# Mutating an antibody Fv against a DUF5615 protein

The target is a bacterial DUF5615 domain-containing protein.

Target sequence: MLLDEDSQAKYLVNLLQAAGHDVVTVNLVGLMNRPDSVVLDYARQDQRVLLTRNCDDFHELHQTNPIHSGILAVYQNSDVAKNMSYQLIVKAIANLEAAEYKLNNQFVILNQWNY

Starting Fv, numbered sequentially along each chain: VH: EVQLQQSGPELVQPGASVKISCKTSGYDFDKNAIHWVKQSHGKSLEWIGGIDNSNEVTSYKQSFKDKATLTVDKSSSTAYMELNSLTSEDSAVYYCATTPGKYWGQGTLVTVSA VL: DILLTQSPAILSVSPGERVSFSCRASQSISNFLHWFQQRINGSPRLLIEYASTLNSGIPSRFSGSGSGTDFTLTINSVESEDIADYYCQQFRRLPFTFGSGTKLEIK

Computed backbone of the complex, before any changes:
Amino acid sequence: MLLDEDSQAKYLVNLLQAAGHDVVTVNLVGLMNRPDSVVLDYARQDQRVLLTRNCDDFHELHQTNPIHSGILAVYQNSDVAKNMSYQLIVKAIANLEAAEYKLNNQFVILNQWNY
Amino acid sequence: EVQLQQSGPELVQPGASVKISCKTSGYDFDKNAIHWVKQSHGKSLEWIGGIDNSNEVTSYKQSFKDKATLTVDKSSSTAYMELNSLTSEDSAVYYCATTPGKYWGQGTLVTVSA
Amino acid sequence: DILLTQSPAILSVSPGERVSFSCRASQSISNFLHWFQQRINGSPRLLIEYASTLNSGIPSRFSGSGSGTDFTLTINSVESEDIADYYCQQFRRLPFTFGSGTKLEIK
Repeated sequence: MLLDEDSQAKYLVNLLQAAGHDVVTVNLVGLMNRPDSVVLDYARQDQRVLLTRNCDDFHELHQTNPIHSGILAVYQNSDVAKNMSYQLIVKAIANLEAAEYKLNNQFVILNQWNY
Repeated sequence: EVQLQQSGPELVQPGASVKISCKTSGYDFDKNAIHWVKQSHGKSLEWIGGIDNSNEVTSYKQSFKDKATLTVDKSSSTAYMELNSLTSEDSAVYYCATTPGKYWGQGTLVTVSA
Repeated sequence: DILLTQSPAILSVSPGERVSFSCRASQSISNFLHWFQQRINGSPRLLIEYASTLNSGIPSRFSGSGSGTDFTLTINSVESEDIADYYCQQFRRLPFTFGSGTKLEIK
């Protein structure tokens, strides 16, 4: 799983690793400050699911070229109290896995999987 | 000006451990990563591993997973590499570097005496 | 792991000559390749980032080209201060890897 610059908070990383995910961050591989298209292309070539909070930009990139290993988008709410917690992000990913949802070439709104 | 200042040379006995420091200044430590590189005498550079300074995510070359441990101290903007169970094959110069490798430390010579 | 093969192992040229260093990757790395210079007893120095972008403070006689698997570092007029080892490094895929280096000698 590749975490973009907005999704690499230490607590979230720890929860993802505890759930058994192989986590790589844009900071670790030196992609911070690179265009989102470069970040997505890196994920494509590495066959990694991309987790992002920069939803509109990656949605546009997905519409331009939908071939990738999956984009998991977390939308922010104007009411901060309604934002997904890190635990809920991990839960939503677990729900996708339990449903055997195929992420290839999909732009998935994680907020809809929080049940 | 970005600087990476490494700890001084180490002369150690086989089986010992050593902890090399890499103190950084002149950039935002918390938004970067530190990578470590081994250079044995007369040999090429070998990547050991890296650590994301903000969240401590690490990655290691497989051959170093049981040899090296990477940590950071955000309050002092310092990265560390600990090498355990030292042998003569661990004698080398060790570098720290920023990602993508724009800035490098001066190197730390580790000599494992027979 | 992605293997980087540098050739030749040694280049011996006269001052003012143009010289080229080759780096070949075992699989495509797009433009995720850096070139480094290492003088005797010195730390590696970044010359070229992302295959072709000249790093700040590096003389314009240095240039880089290539993408995918074949990459070239060029010095268009070699100076005596360019005596060093030259390395390529890929950062497309973990673990990061370096080439074995090319030693530049000045006649």

All structures and binding effects described here come from computation, not from measurement.

## Heavy-chain G50R and I51V, light-chain L94S

Heavy-chain Gly50 and Ile51 in CDR-H2 only graze target Leu28, while light-chain Leu94 in CDR-L3 rests against target Val24 and Val29. What happens with arginine, valine and serine in their places?

Predicted binding is much weaker, and the starting design stays. The candidate has no reliable pose. Arginine may crowd the interface, or serine may leave the target's valines uncovered, but these effects cannot be separated.

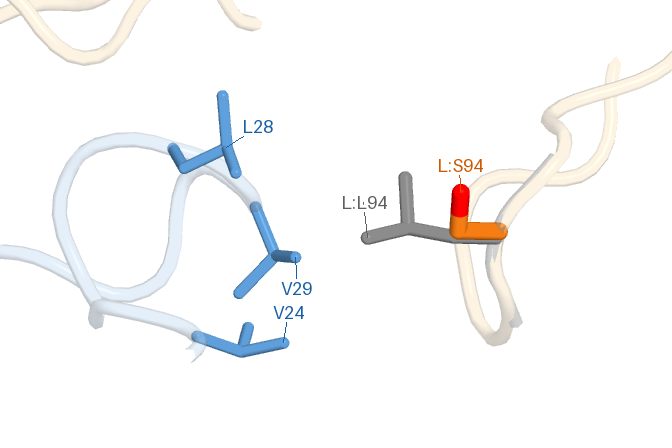
Light-chain L94S, overlaid on the earlier pose near target Val24, Leu28 and Val29, with the old side chain gray, the new one orange and target residues blue. Dashes in these pictures mark polar contacts in a single prediction; the discussion ignores those that don't recur across predictions.

## Light-chain L94W

Tryptophan offers a larger nonpolar surface than leucine. How does it fare where light-chain Leu94 meets target Val24 and Val29?

Predicted affinity decreases sharply, so leucine is retained. No dependable complex emerges, which suggests that the rigid indole is too bulky for this spot.

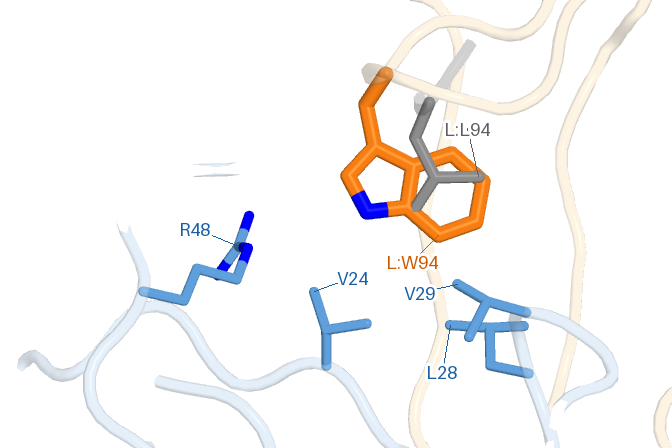
Light-chain L94W beside target Val24, Leu28, Val29 and Arg48.

## Heavy-chain D52H

Heavy-chain Asp52 in CDR-H2 hydrogen-bonds to target Thr25 and lies against Asn27. Can histidine do the same job?

Predicted binding is far weaker, and the mutation is discarded. The model cannot place this candidate with confidence. A ring probably fails to reproduce the hydrogen-bond geometry of the compact carboxylate.

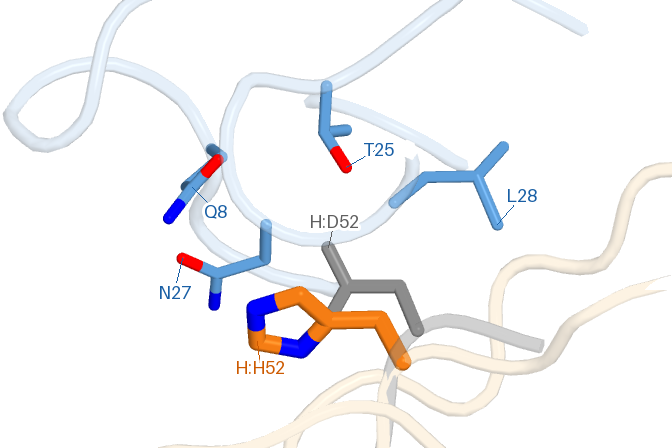
Heavy-chain D52H, overlaid on the earlier pose near target Thr25 and Asn27.

## Heavy-chain S54T and E56D, light-chain F96Y

In CDR-H2, heavy-chain Ser54 brushes target Gln8, Lys10 and Asn27, and heavy-chain Glu56 lies along target Lys10 in a salt bridge. Light-chain Phe96 in CDR-L3 covers target Val29. What do three conservative mutations add up to?

Predicted affinity is essentially unchanged, so the starting design remains the best design so far. Heavy-chain Thr54 hydrogen-bonds to target Asn27, and the shorter Asp56 keeps the salt bridge without the packing. Light-chain Tyr96 hardly reaches target Val29. Gains and losses may cancel.

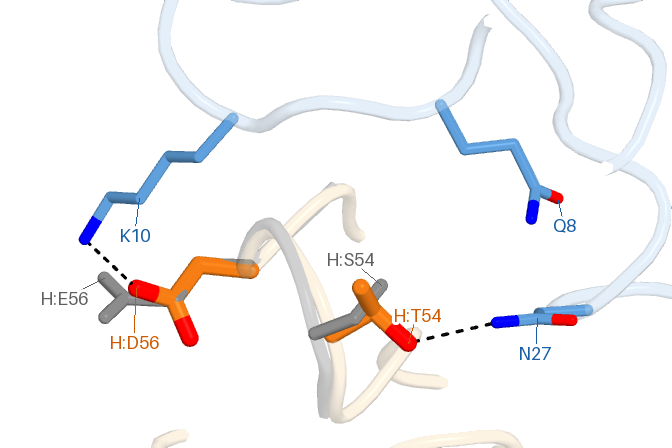
Heavy-chain S54T and E56D with target Gln8, Lys10 and Asn27.

## Heavy-chain D52N

Asparagine keeps the shape of heavy-chain Asp52 but removes its charge. How does that play out against target Thr25 and Asn27?

There is a large decrease in predicted affinity, and aspartate stays. The pose is too uncertain to read. Since size scarcely changes, the site likely depends on the negative charge or on having both oxygens as acceptors.

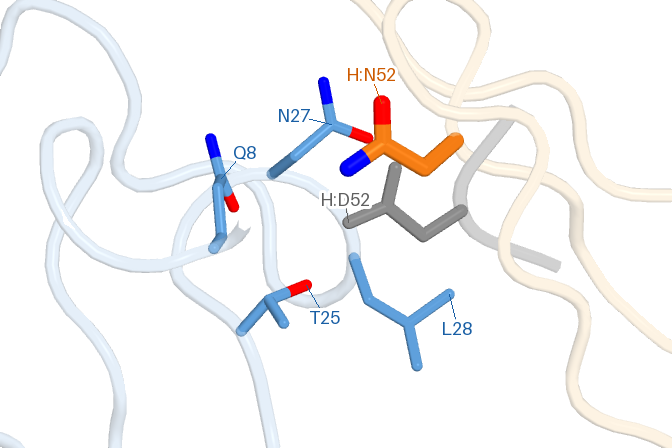
Heavy-chain D52N near target Gln8, Thr25, Asn27 and Leu28.

## Heavy-chain N55S

Heavy-chain Asn55 in CDR-H2 hydrogen-bonds to the backbone of target Gln8 and touches Lys10 and Val13 on a target helix. What follows from shortening it to serine?

Predicted binding is stronger, making this the best design so far. Ser55 keeps only the contact with target Val13, so the contacts do not explain the gain. Perhaps a smaller side chain lets the loop settle more easily.

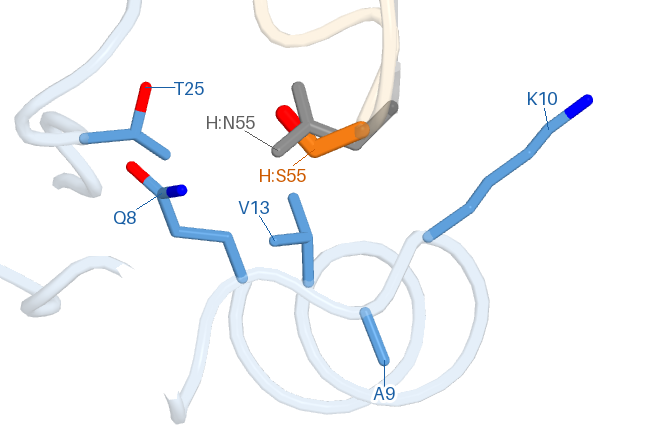
Heavy-chain N55S with target Gln8, Lys10 and Val13.

## Heavy-chain A33G

Heavy-chain Ala33 in CDR-H1 sits against target Leu28. What is the effect of removing its methyl group?

Predicted affinity increases, and A33G is carried forward with N55S. Gly33 only skims target Asn27 and Met32. Nearby, heavy-chain Asn32 gains packing with target Met32 and heavy-chain Ser59 with target Leu28, while other contacts disappear, including the hydrogen bond from heavy-chain His35 to the target Leu28 backbone. Glycine may help by letting its neighbors rearrange.

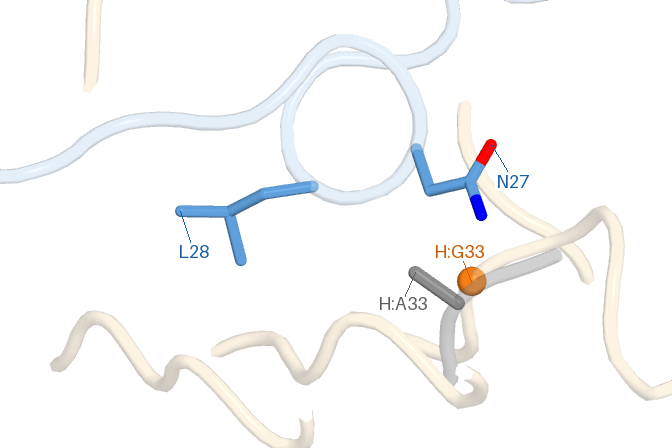
Heavy-chain A33G beside target Asn27 and Leu28.

## Heavy-chain E56G, light-chain F96P

Heavy-chain Glu56 pairs with target Lys10, and light-chain Phe96 leans on target Val29. How does the interface respond to glycine and proline?

Predicted binding becomes much weaker, and neither is kept. Both positions lose steady contact with the target, and light-chain Arg92 loses its salt bridge to target Asp46. New heavy-chain contacts around target Asn27, Leu28 and Gly30 apparently cannot compensate. Either mutation could be responsible.

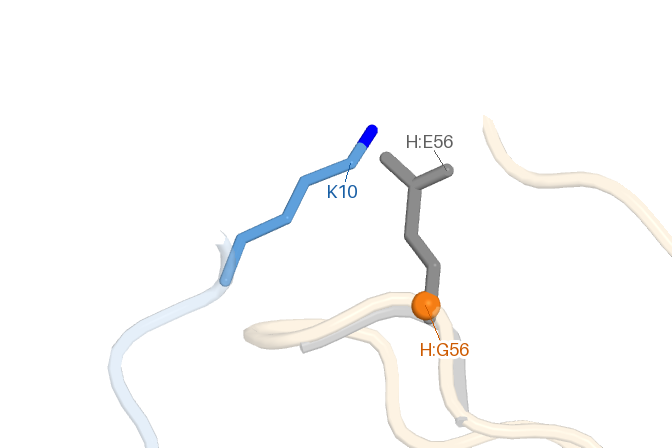
Heavy-chain E56G with target Lys10.

## Heavy-chain D52Y

In the best design so far, heavy-chain Asp52 hydrogen-bonds to target Thr25 and Asn27 and nestles against Asn27 and Leu28. What does tyrosine, with its ring and hydroxyl, do here?

Predicted affinity decreases steeply, and the candidate is dropped with no trustworthy pose. Bulk may contribute, but tyrosine, histidine and asparagine all lack the carboxylate, which is the likelier common cause.

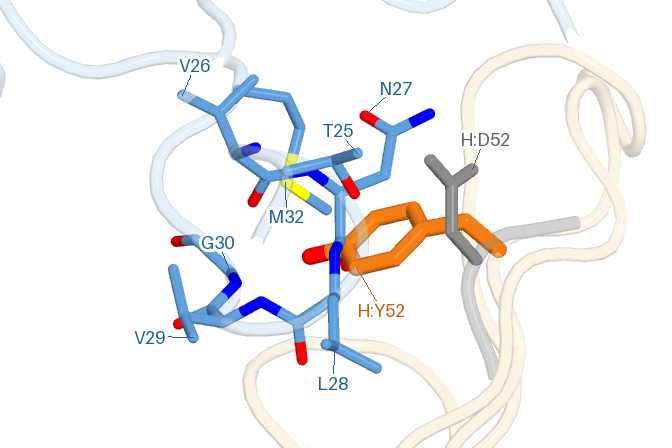
Heavy-chain D52Y, overlaid on the earlier pose near target Thr25, Asn27, Leu28 and Met32.

## Light-chain F32Y

Light-chain Phe32 in CDR-L1 contacts target Leu31 and Tyr42. Does adding a hydroxyl matter?

Predicted binding is about the same, and phenylalanine stays. Tyr32 still meets target Tyr42, but loses target Leu31 and forms no hydrogen bond to the target. The shared ring seems to do the work.

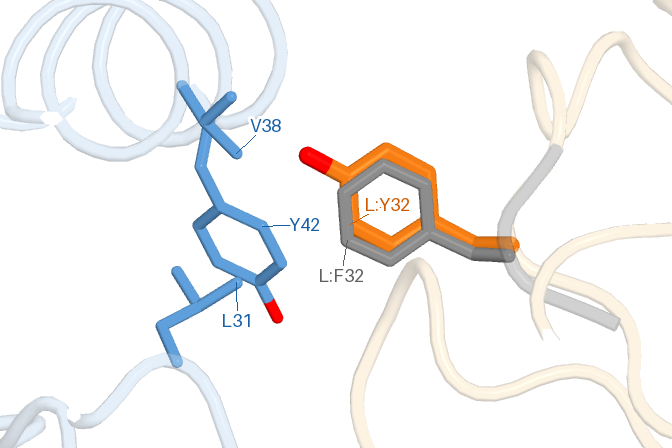
Light-chain F32Y among target Leu31, Val38 and Tyr42.

## Heavy-chain G33Q, S54G and T99L

Heavy-chain Gly33 and Ser54 make only glancing contacts around target Asn27, while heavy-chain Thr99 in CDR-H3 presses on target Val29. What comes of glutamine, glycine and leucine at these positions?

Predicted binding is weaker, so all three are set aside. Leu99 reaches target Gly30 as well as Val29, but Gln33 and Gly54 barely engage. The packing gained with A33G disappears, as does the salt bridge from light-chain Arg92 to target Asp46. Refilling position 33 may undo the earlier rearrangement, though this candidate does not isolate it.

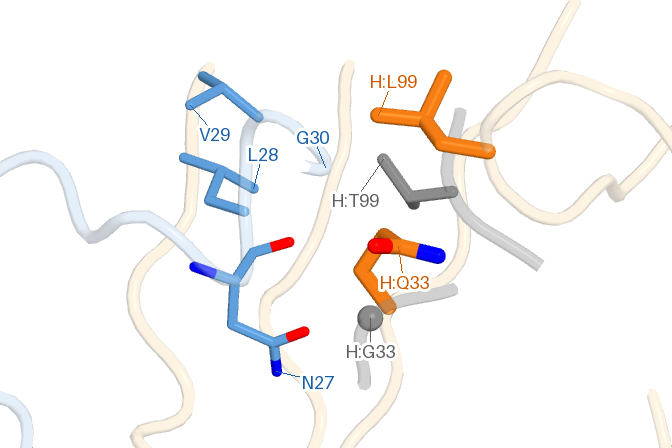
Heavy-chain T99L and G33Q with target Asn27, Leu28, Val29 and Gly30.

## Heavy-chain I34T and V57L, light-chain R92I

Heavy-chain Ile34 in CDR-H1 has no lasting target contact, and heavy-chain Val57 in CDR-H2 touches target Val13. Light-chain Arg92 in CDR-L3 packs and hydrogen-bonds with target Tyr42 and Gln45 and forms a salt bridge with Asp46. Which way do threonine, leucine and isoleucine move the prediction?

Predicted affinity increases, and all three are adopted. Leu57 spreads across target Val13, Val23, Val24 and Leu28. Ile92 gives up the salt bridge but keeps the packing and its own backbone's hydrogen bond to target Tyr42. Thr34 stays out of contact. Fuller coverage of the nonpolar patch by leucine is a plausible reason, but the credit belongs to the set.

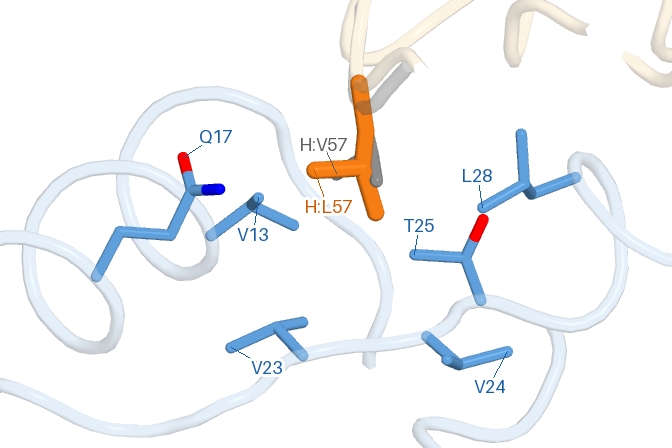
Heavy-chain V57L with target Val13, Val23, Val24 and Leu28.

## Heavy-chain N32T and G50D

Heavy-chain Asn32 in CDR-H1 lies against target Met32, and heavy-chain Gly50 just reaches target Leu28. What happens when they become threonine and aspartate?

Predicted affinity decreases, leaving the best design so far unchanged. Thr32 preserves the methionine contact. Asp50 now meets target Leu28, while heavy-chain Ser59 loses touch with it. Placing a charge against leucine may be costly, which would also fit G50R, although neither is tested alone.

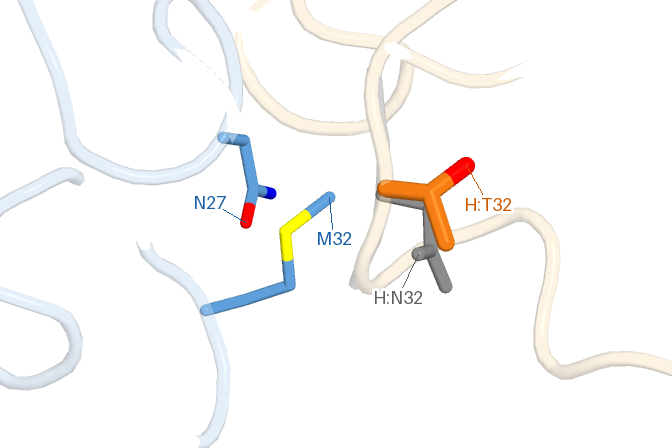
Heavy-chain N32T beside target Asn27 and Met32.

## Heavy-chain P100G, light-chain R93S

Heavy-chain Pro100 in CDR-H3 rests on target Gly30. Light-chain Arg93 in CDR-L3 hydrogen-bonds to the backbone of target Gln45 and pairs with target Asp46. What results from trimming them to glycine and serine?

Predicted binding is stronger, and both mutations are kept. Gly100 makes no stable contact, and Ser93 only brushes target Tyr42 and Asp46. However, heavy-chain His35 regains its packing and hydrogen bond with target Leu28, and heavy-chain Leu57 adds target Thr25. Other contacts are lost, so an improved overall fit is only a tentative explanation.

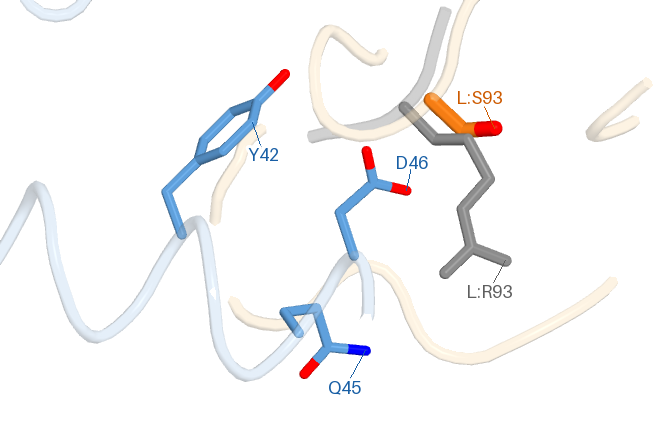
Light-chain R93S near target Tyr42, Gln45 and Asp46.

## Heavy-chain D52N, light-chain Y50L

Heavy-chain Asp52 still hydrogen-bonds to target Thr25 and Asn27. Light-chain Tyr50 in CDR-L2 hydrogen-bonds to the target Gly30 backbone and lies against target Arg34. How do asparagine and leucine fare in this remodelled interface?

Predicted binding is far weaker, and the pair is rejected. No convincing pose is found. D52N alone has a similar effect in the starting design, so it may suffice here, and the role of Y50L remains unknown.

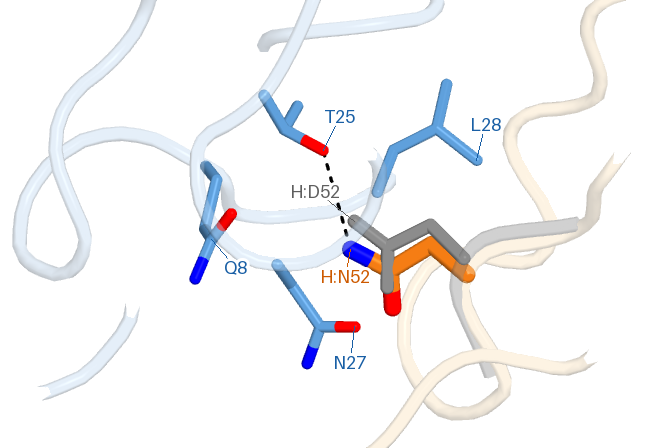
Heavy-chain D52N with target Thr25, Asn27 and Leu28.

## Light-chain F32V

Light-chain Phe32 now sits against Asp41 and Tyr42 on a target helix. Valine is also nonpolar, but smaller and branched. What does the exchange do?

Predicted affinity decreases greatly, so phenylalanine is retained. Val32 makes no steady contact, light-chain Phe91 loses its packing and hydrogen bond with target Tyr42, and light-chain Ser30 leaves target Gln45. Since tyrosine is tolerated, an aromatic ring probably supplies the reach that holds this region together.

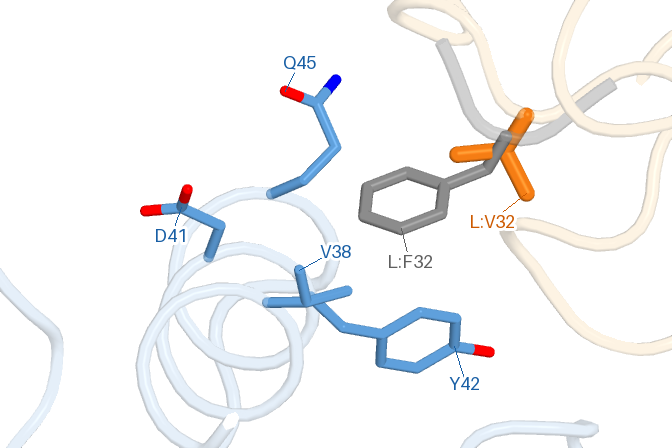
Light-chain F32V near target Val38, Asp41, Tyr42 and Gln45.

## The resulting design

The best design overall carries heavy-chain A33G, I34T, N55S, V57L and P100G with light-chain R92I and R93S. Its predicted binding is much stronger than that of the starting design, and its interface is modelled with confidence.

Final sequence: VH: EVQLQQSGPELVQPGASVKISCKTSGYDFDKNGTHWVKQSHGKSLEWIGGIDNSSELTSYKQSFKDKATLTVDKSSSTAYMELNSLTSEDSAVYYCATTGGKYWGQGTLVTVSA VL: DILLTQSPAILSVSPGERVSFSCRASQSISNFLHWFQQRINGSPRLLIEYASTLNSGIPSRFSGSGSGTDFTLTINSVESEDIADYYCQQFISLPFTFGSGTKLEIK

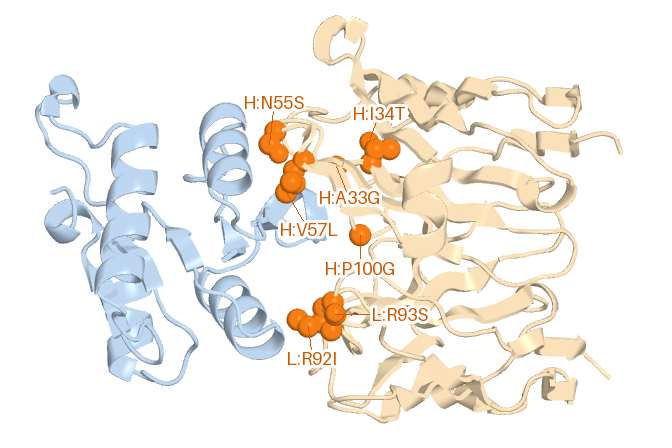
The final complex, with the target pale blue, the binder pale orange and side chains that differ from the start as orange spheres.

## What this target wants from a binder

The predictions most clearly favor aspartate at heavy-chain 52, hydrogen-bonded to target Thr25 and Asn27, and an aromatic ring at light-chain 32 against target Tyr42. They also favor small residues at heavy-chain 33 and 55, where glycine and serine each help as single mutations.

With less certainty, because the mutations come in groups, they favor leucine at heavy-chain 57 over the target's nonpolar patch, glycine at heavy-chain 100, and isoleucine and serine at light-chain 92 and 93. Salt bridges to target Asp46 appear dispensable. The favored interface also keeps heavy-chain His35 on target Leu28, heavy-chain Glu56 paired with target Lys10, light-chain Tyr50 on target Arg34 and light-chain Phe96 on target Val29.

The predictions disfavor replacing heavy-chain Asp52, even with asparagine, shrinking light-chain Phe32 to valine, or enlarging light-chain Leu94 to tryptophan. Combined mutations also caution against a charge at heavy-chain 50 and against removing heavy-chain Glu56 and light-chain Phe96 together.